Client: The target is an HPt domain-containing protein from Eubacteriales.

Target sequence: MKDTARTVLTEAGINVDTALKRFLDDEEMYFEFLNSFVEDTLMSRLKQAVQNGSVDDAFEAAHALKGLCANLSIDSMSKMIVPMVEILRDRSMEGIPEDFKGLSQTYENVCTAITKVCTVQ

Starting minibinder: QSFPYLNSTFRRLLRRLIQKLRRLIANGGDPDDIRKLAELVEFFIDLIRAFADDDDDDDDDDD

In silico complex, binder last:
């Protein structure tokens, strides 16, 4: 991995070294998973659930997104998602719309960083 | 226009992870590496199942 790519991902809160250990240093495969994360619908499903006030749908999407971020080592999102999942687990939406706004901004930053590093253009 | 199935993108990548795991086992790879990769494979299997549009099949643990 180029030092520039590592820097861009790290500044977005992605723990590249931890993720690569999990992927057995397969950088190409890790980048393909990151690109798939950008194209994935979990974040949009969470958005819809929050807009609809559906706690069950929001929990399902947030719980899956938490696991995905953990396995890809997207720590900047994980630190925001973890407390949201606990609120939703208790069948509460309290504070979730505001938490989602912060999460959404971080998500856009992460996706921008991944897009810069991946040669998708 | 591809239909944005979570499953289609991650299914292909999951197949590649499984192939990597099989090669690691066949080559007598480090047990800790095998465990790490197996855990990753297990997560993506569960993710795909949770969001797949399929019939609800009972899973028996009969060997």
């Amino acid at each position: 991995m180029k030092d520039t790519a590592r820097t861009v991902l790290t500044e977005a809160g992605i723990n590249v070294d931890t993720a690569l250990k999990r992927f057995l240093d397969d950088e190409e495969m890790y980048f393909e998973f990151l690109n798939s994360f950008v194209e994935d619908t979990l974040m949009s499903r969470l958005k819809q659930a929050v807009q609809n006030g559906s706690v069950d749908d929001a929990f399902e999407a947030a719980h899956a997104l938490k696991g995905l971020c953990a396995n890809l080592s997207i720590d900047s999102m994980s630190k925001m998602i973890v407390p949201m999942v606990e609120i939703l687990r208790d069948r509460s939406m309290e504070g979730i719309p505001e938490d989602f706004k912060g999460l959404s901004q971080t998500y856009e930053n992460v996706c921008t960083a991944i897009t810069k590093v991946c040669t998708v253009q | 226009q591809s239909f944005p199935y979570l499953n289609s993108t991650f299914r292909r990548l999951l197949r590649r992870l499984i192939q990597k795991l099989r090669r690691l086992i066949a080559n007598g790879g480090d047990p800790d590496d095998i465990r790490k990769l197996a855990e990753l494979v297990e997560f993506f299997i569960d993710l795909i199942r949770a969001f797949a549009d399929d019939d609800d099949d009972d899973d028996d643990d009969d060997d």

Consultant: The structures and the effects of all substitutions are inferred from computer predictions, not measured.

Client: What happens with F10A, R12M and L40N in the binder?

Consultant: Predicted binding is far weaker. Ala10 loses phenylalanine's packing against target Phe33, Ser36, Asp40 and Leu68, and Met12 loses a salt bridge to target Glu32. Asn40 hydrogen-bonds to target Asn71 but leaves target Arg22 and Phe23, and the binder shifts.

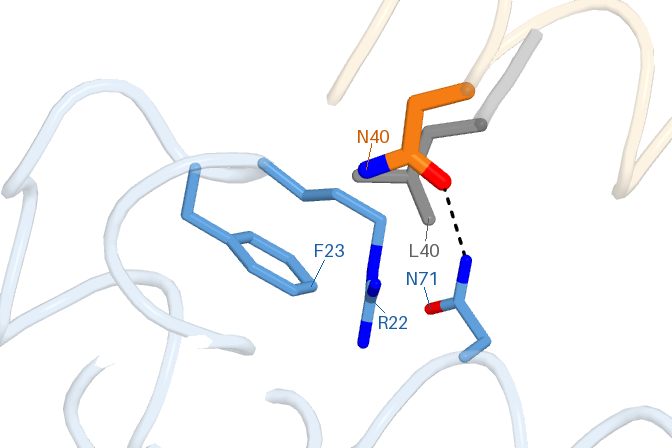
L40N beside target Arg22, Phe23 and Asn71, with the old side chain gray, the new orange and target residues blue. Here and below, any dashes link polar atoms that lie close in one sampled model; only those that persist from model to model count as bonds in the text.

Client: And F10Y with F51K?

Consultant: This variant scores below the parent sequence. Tyr10 hydrogen-bonds to target Asp40 but leaves target Phe33 and Leu68, while Lys51 gives up packing around target Leu42 and Ala64. Lost nonpolar contact may outweigh the new bond.

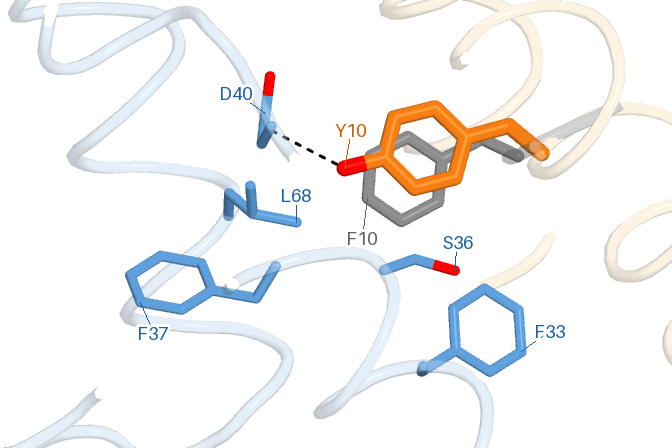
F10Y beside target Phe33, Ser36, Asp40 and Leu68.

Client: What about F10Y and F51K with R16K?

Consultant: It ranks about level with the parent sequence, which stays. Lys16 keeps the salt bridge to target Glu32 but loses target Met29. The contacts don't explain why adding R16K offsets the previous loss.

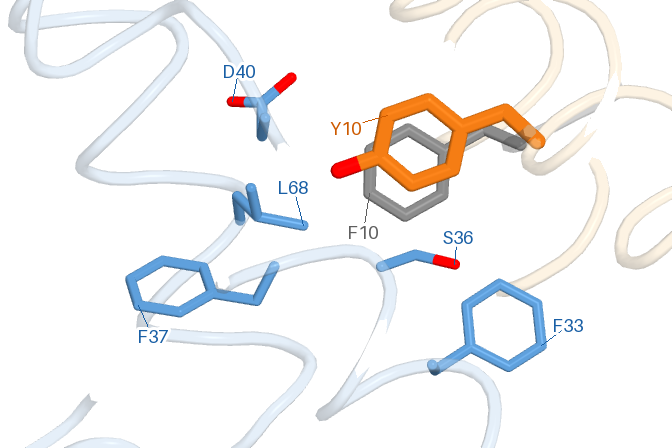
F10Y near target Phe33, Ser36 and Asp40.

Client: F10N and F43Q?

Consultant: They are predicted to weaken binding. Asn10 hydrogen-bonds to target Ser36, and Gln43 only grazes target Asn71. Both original rings lie against target Leu68, a nonpolar surface that amides probably cover poorly.

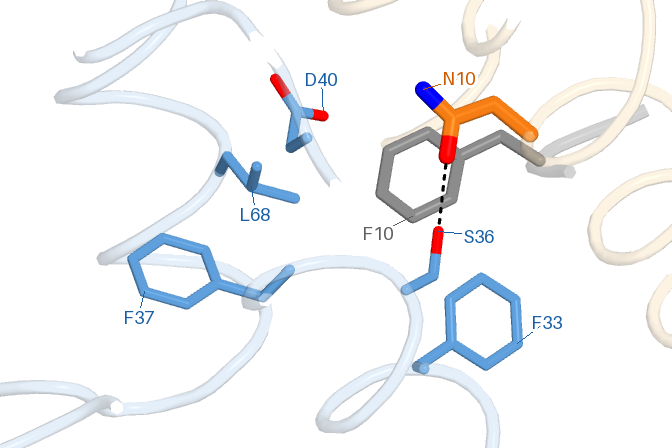
F10N beside target Phe33, Ser36 and Leu68.

Client: How do K36R, L40I and F51Y fare?

Consultant: The variant ranks worse. Arg36 settles against target Arg22, but Ile40 loses target Asn71, and Tyr51 retains only target Leu42, so lost packing may outweigh the gain.

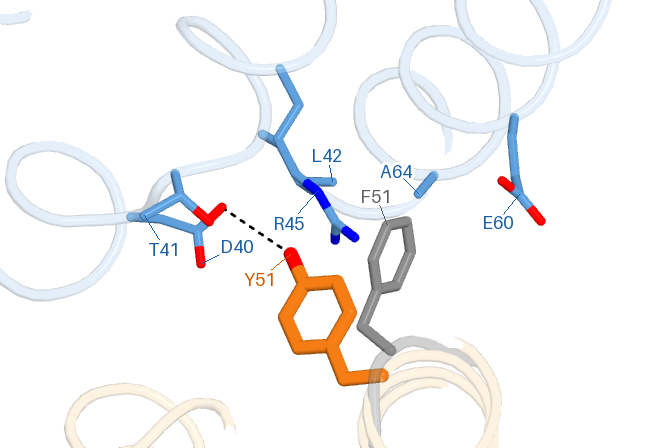
F51Y beside target Leu42, Arg45, Glu60 and Ala64.

Client: L6I, R16N and K20L?

Consultant: Predicted binding is much weaker. Ile6 gains contact with target Asp40, but neutral Asn16 and Leu20 forfeit salt bridges to target Glu32 and Asp26. This acidic patch appears to favor positive charges on the binder's first helix.

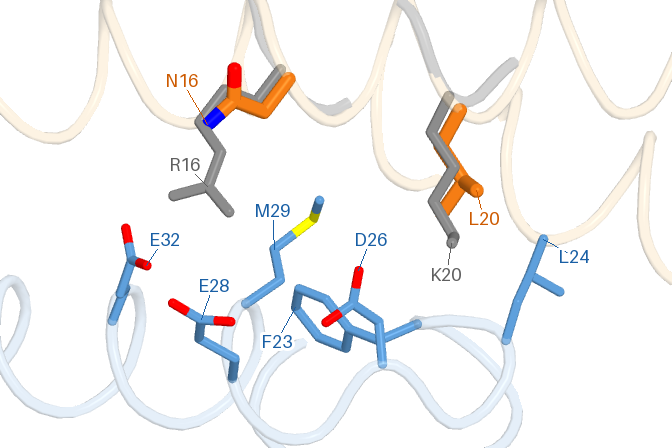
K20L and R16N near target Asp26, Met29 and Glu32.

Client: What about R16E with F51W?

Consultant: The pair scores below the parent sequence. Glu16 replaces attraction to target Glu32 with likely repulsion. Trp51 keeps target Leu42 and Arg45 but loses target Glu60 and Ala64, although binder Asp54 gains a salt bridge to that arginine.

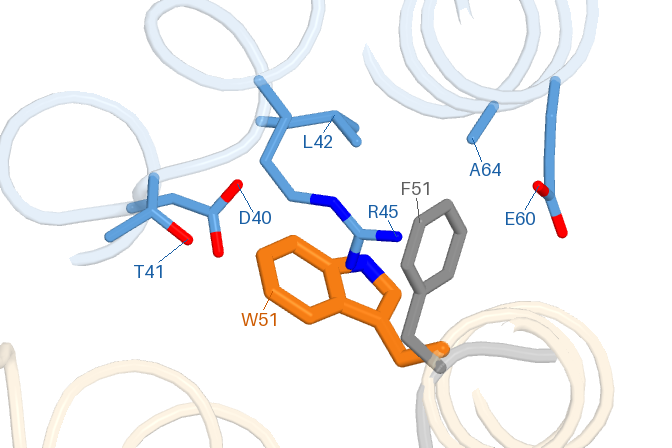
F51W beside target Leu42 and Arg45.

Client: And F10Y, L47Y and F51M?

Consultant: Together they are predicted to strengthen binding, and this becomes the parent sequence. Tyr10 keeps a ring against target Phe33 and Ser36, while Tyr47 trades target Ala64 for target Leu42. Both tyrosines, one on each helix, hydrogen-bond to target Asp40. That may compensate for Met51 making little contact, though no substitution can be credited alone.

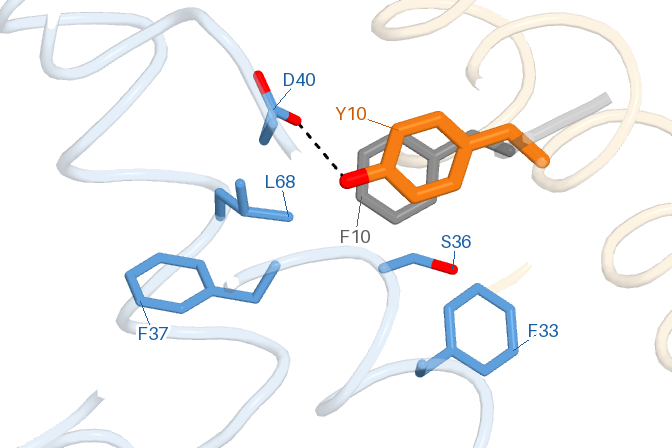
F10Y with target Phe33, Ser36 and Asp40.

Client: L13V and F44H?

Consultant: The variant ranks far worse, with no reliable bound arrangement. In the parent sequence, Leu13 and Phe44 both meet target Phe33; smaller valine and more polar histidine may undermine that nonpolar cluster.

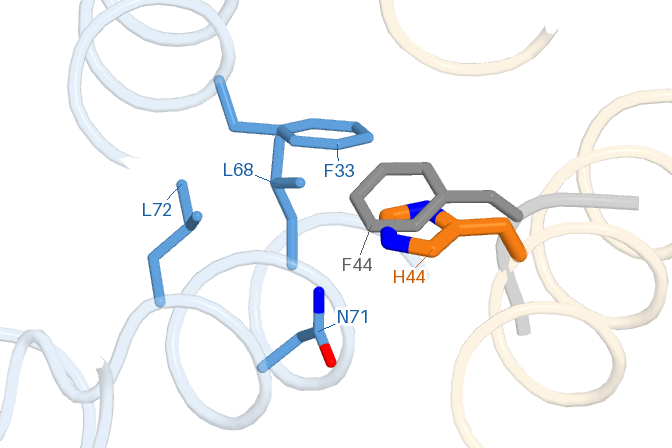
F44H beside target Phe33 and Leu68.

Client: What do Y10N, K20N and F44M do?

Consultant: They are predicted to weaken binding greatly. Asn10 hydrogen-bonds to target Ser36 but loses target Phe33 and Asp40. Asn20 cannot form the salt bridge to target Asp26, and Met44 keeps target Phe33 while losing target Leu68.

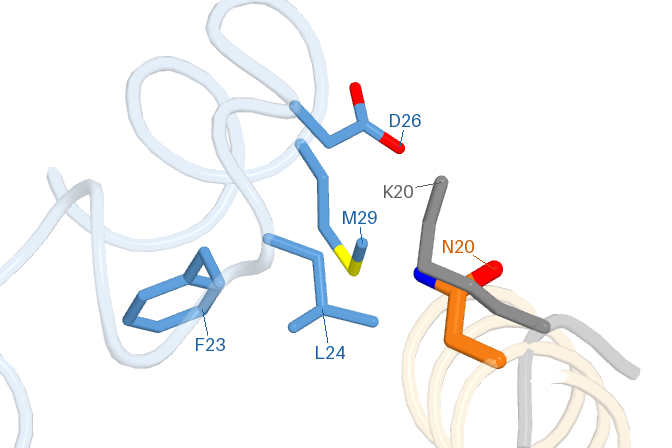
K20N near target Leu24 and Asp26.

Client: L13P, F43M and F44W?

Consultant: This scores far below the parent sequence. Trp44 extends to target Asn71 and Leu72, but Met43 loses target Gly67 and Leu68. Pro13 loses target Glu32 and, lacking a backbone amide hydrogen, may strain the first helix.

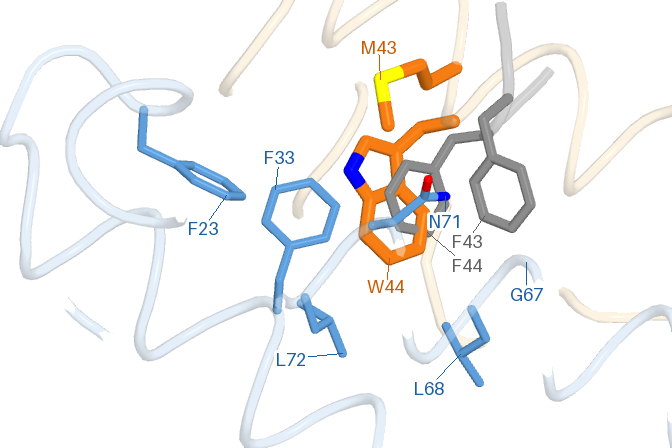
F44W and F43M beside target Phe33, Leu68 and Asn71.

Client: How about R16Y, L40V and F43V?

Consultant: Predicted binding is far weaker, and the binder's placement is uncertain. Tyr16 removes the charge facing target Glu32, and the short valines may not reach the surface around target Phe23, Leu68 and Asn71.

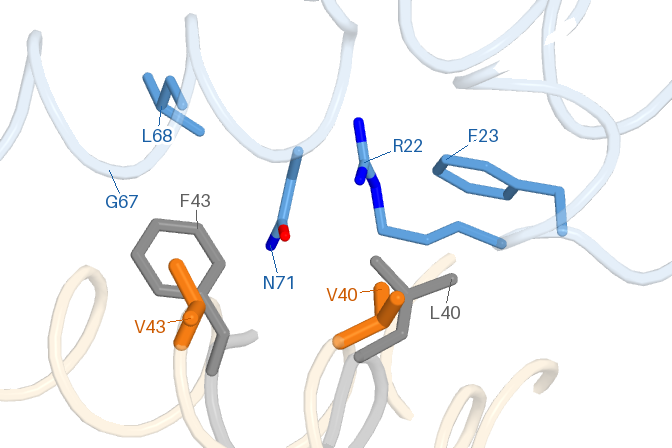
L40V and F43V near target Phe23, Leu68 and Asn71.

Client: L13K with F43Q?

Consultant: That ranks much worse. Lys13 keeps leucine's contacts and hydrogen-bonds to target Ser36, but a charge beside target Phe33 is probably costly. Gln43 loses target Gly67 and Leu68. Binder Tyr10 and Arg12 also lose their bonds to target Asp40 and Glu32.

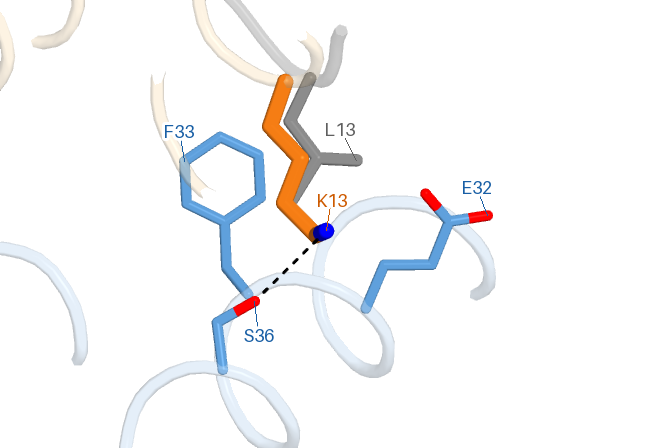
L13K beside target Glu32, Phe33 and Ser36.

Client: K36S and L37I?

Consultant: Predicted binding is stronger, and both carry into the parent sequence. Binder Lys36 and Leu37 only brush the target, whereas binder Ser36 rests against target Arg22 and binder Ile37 against target Leu24. Removing a positive charge near arginine may help, as may a snugger nonpolar fit; their shares are unknown.

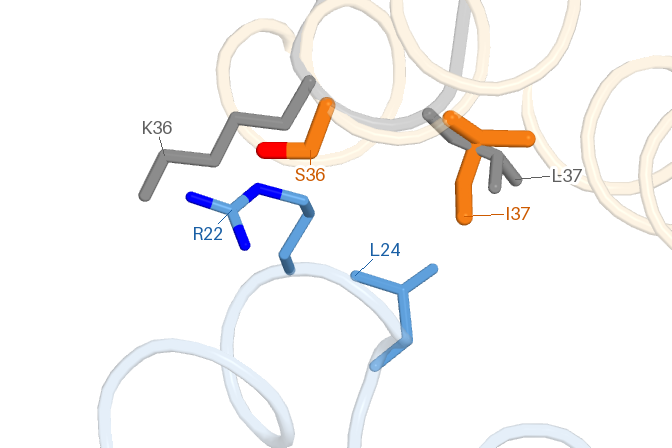
L37I and K36S beside target Arg22 and Leu24.

Client: What about R12N and Y47E?

Consultant: The variant scores far below the parent sequence. Asn12 loses the salt bridge to target Glu32. Glu47 touches target Ala64 but gives up target Leu42 and the hydrogen bond to target Asp40, which may repel it.

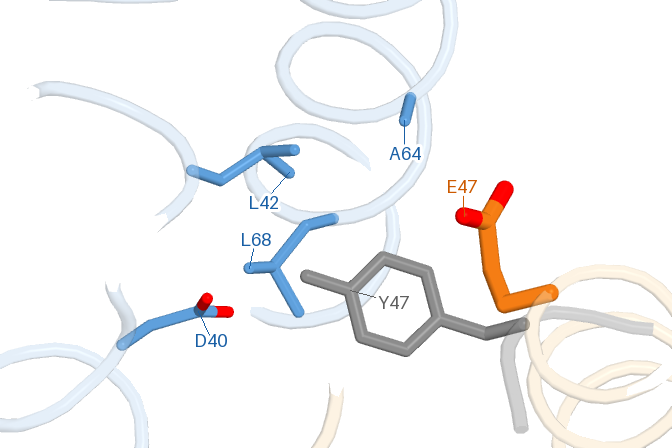
Y47E near target Asp40, Leu42 and Ala64.

Client: R12L, R16M and F43I?

Consultant: These are predicted to weaken binding sharply, leaving no dependable structure for the complex. Both positive partners of target Glu32 are gone, and Ile43 may fit less well than a flat ring over target Gly67 and Leu68.

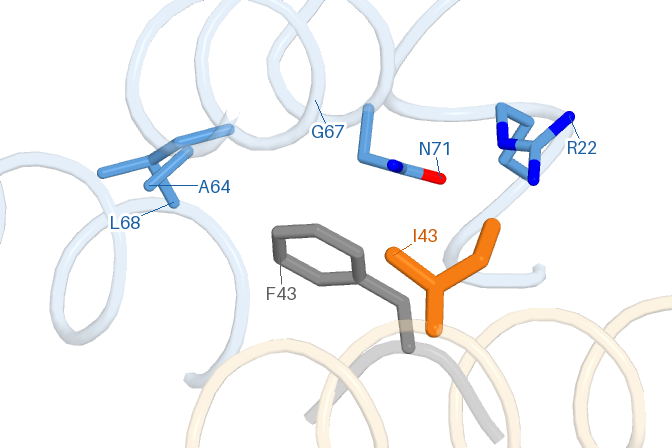
F43I beside target Gly67, Leu68 and Asn71.

Client: And L13F, L17F and F44H?

Consultant: This ranks far worse, with no trustworthy placement. Bulkier rings might crowd target Phe33, which both original leucines touch. F44H appears in an earlier variant that fares similarly, but is never tested alone.

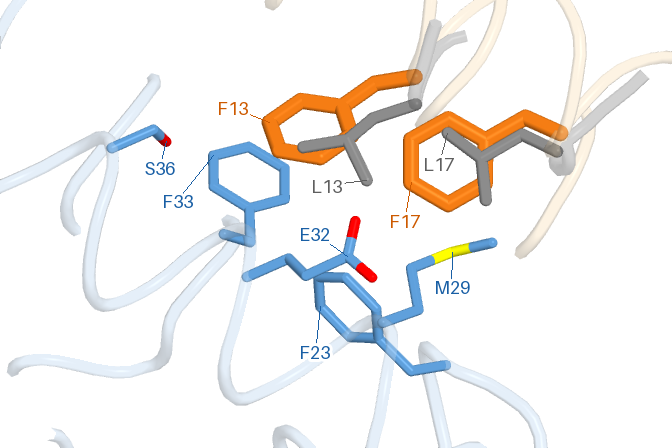
L13F and L17F near target Met29, Glu32 and Phe33.

Client: Which design ranks best overall?

Consultant: The one carrying F10Y, K36S, L37I, L47Y and F51M. Its interface is confidently modelled, and its predicted binding is far stronger than the starting design's.

Final sequence: QSFPYLNSTYRRLLRRLIQKLRRLIANGGDPDDIRSIAELVEFFIDYIRAMADDDDDDDDDDD

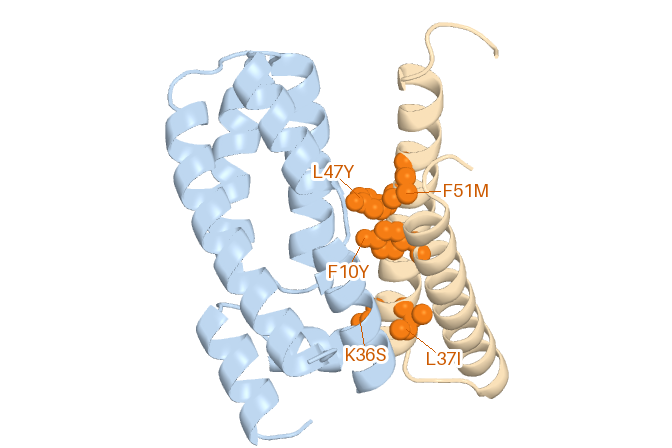
The final complex, with the target pale blue, the binder pale orange and side chains that differ from the start as orange spheres.

Client: What does this target want from a binder?

Consultant: The predictions favor a nonpolar center: binder Leu13, Leu17 and Phe44 around target Phe33, binder Phe43 over target Gly67 and Leu68, and binder Leu40 against target Phe23. Around it, they favor positive side chains at binder positions 12, 16 and 20 for target Glu32 and Asp26, and tyrosines at 10 and 47 hydrogen-bonding to target Asp40. Small, neutral Ser36 and branched Ile37 on the binder appear to suit target Arg22 and Leu24, while position 51 can do without a ring when both tyrosines are present.

Variants that shrink the central side chains, put polar residues or proline among them, remove those positive charges or place acids near target Glu32 or Asp40 rank worse. Since the substitutions come in groups, each position's preference remains an inference.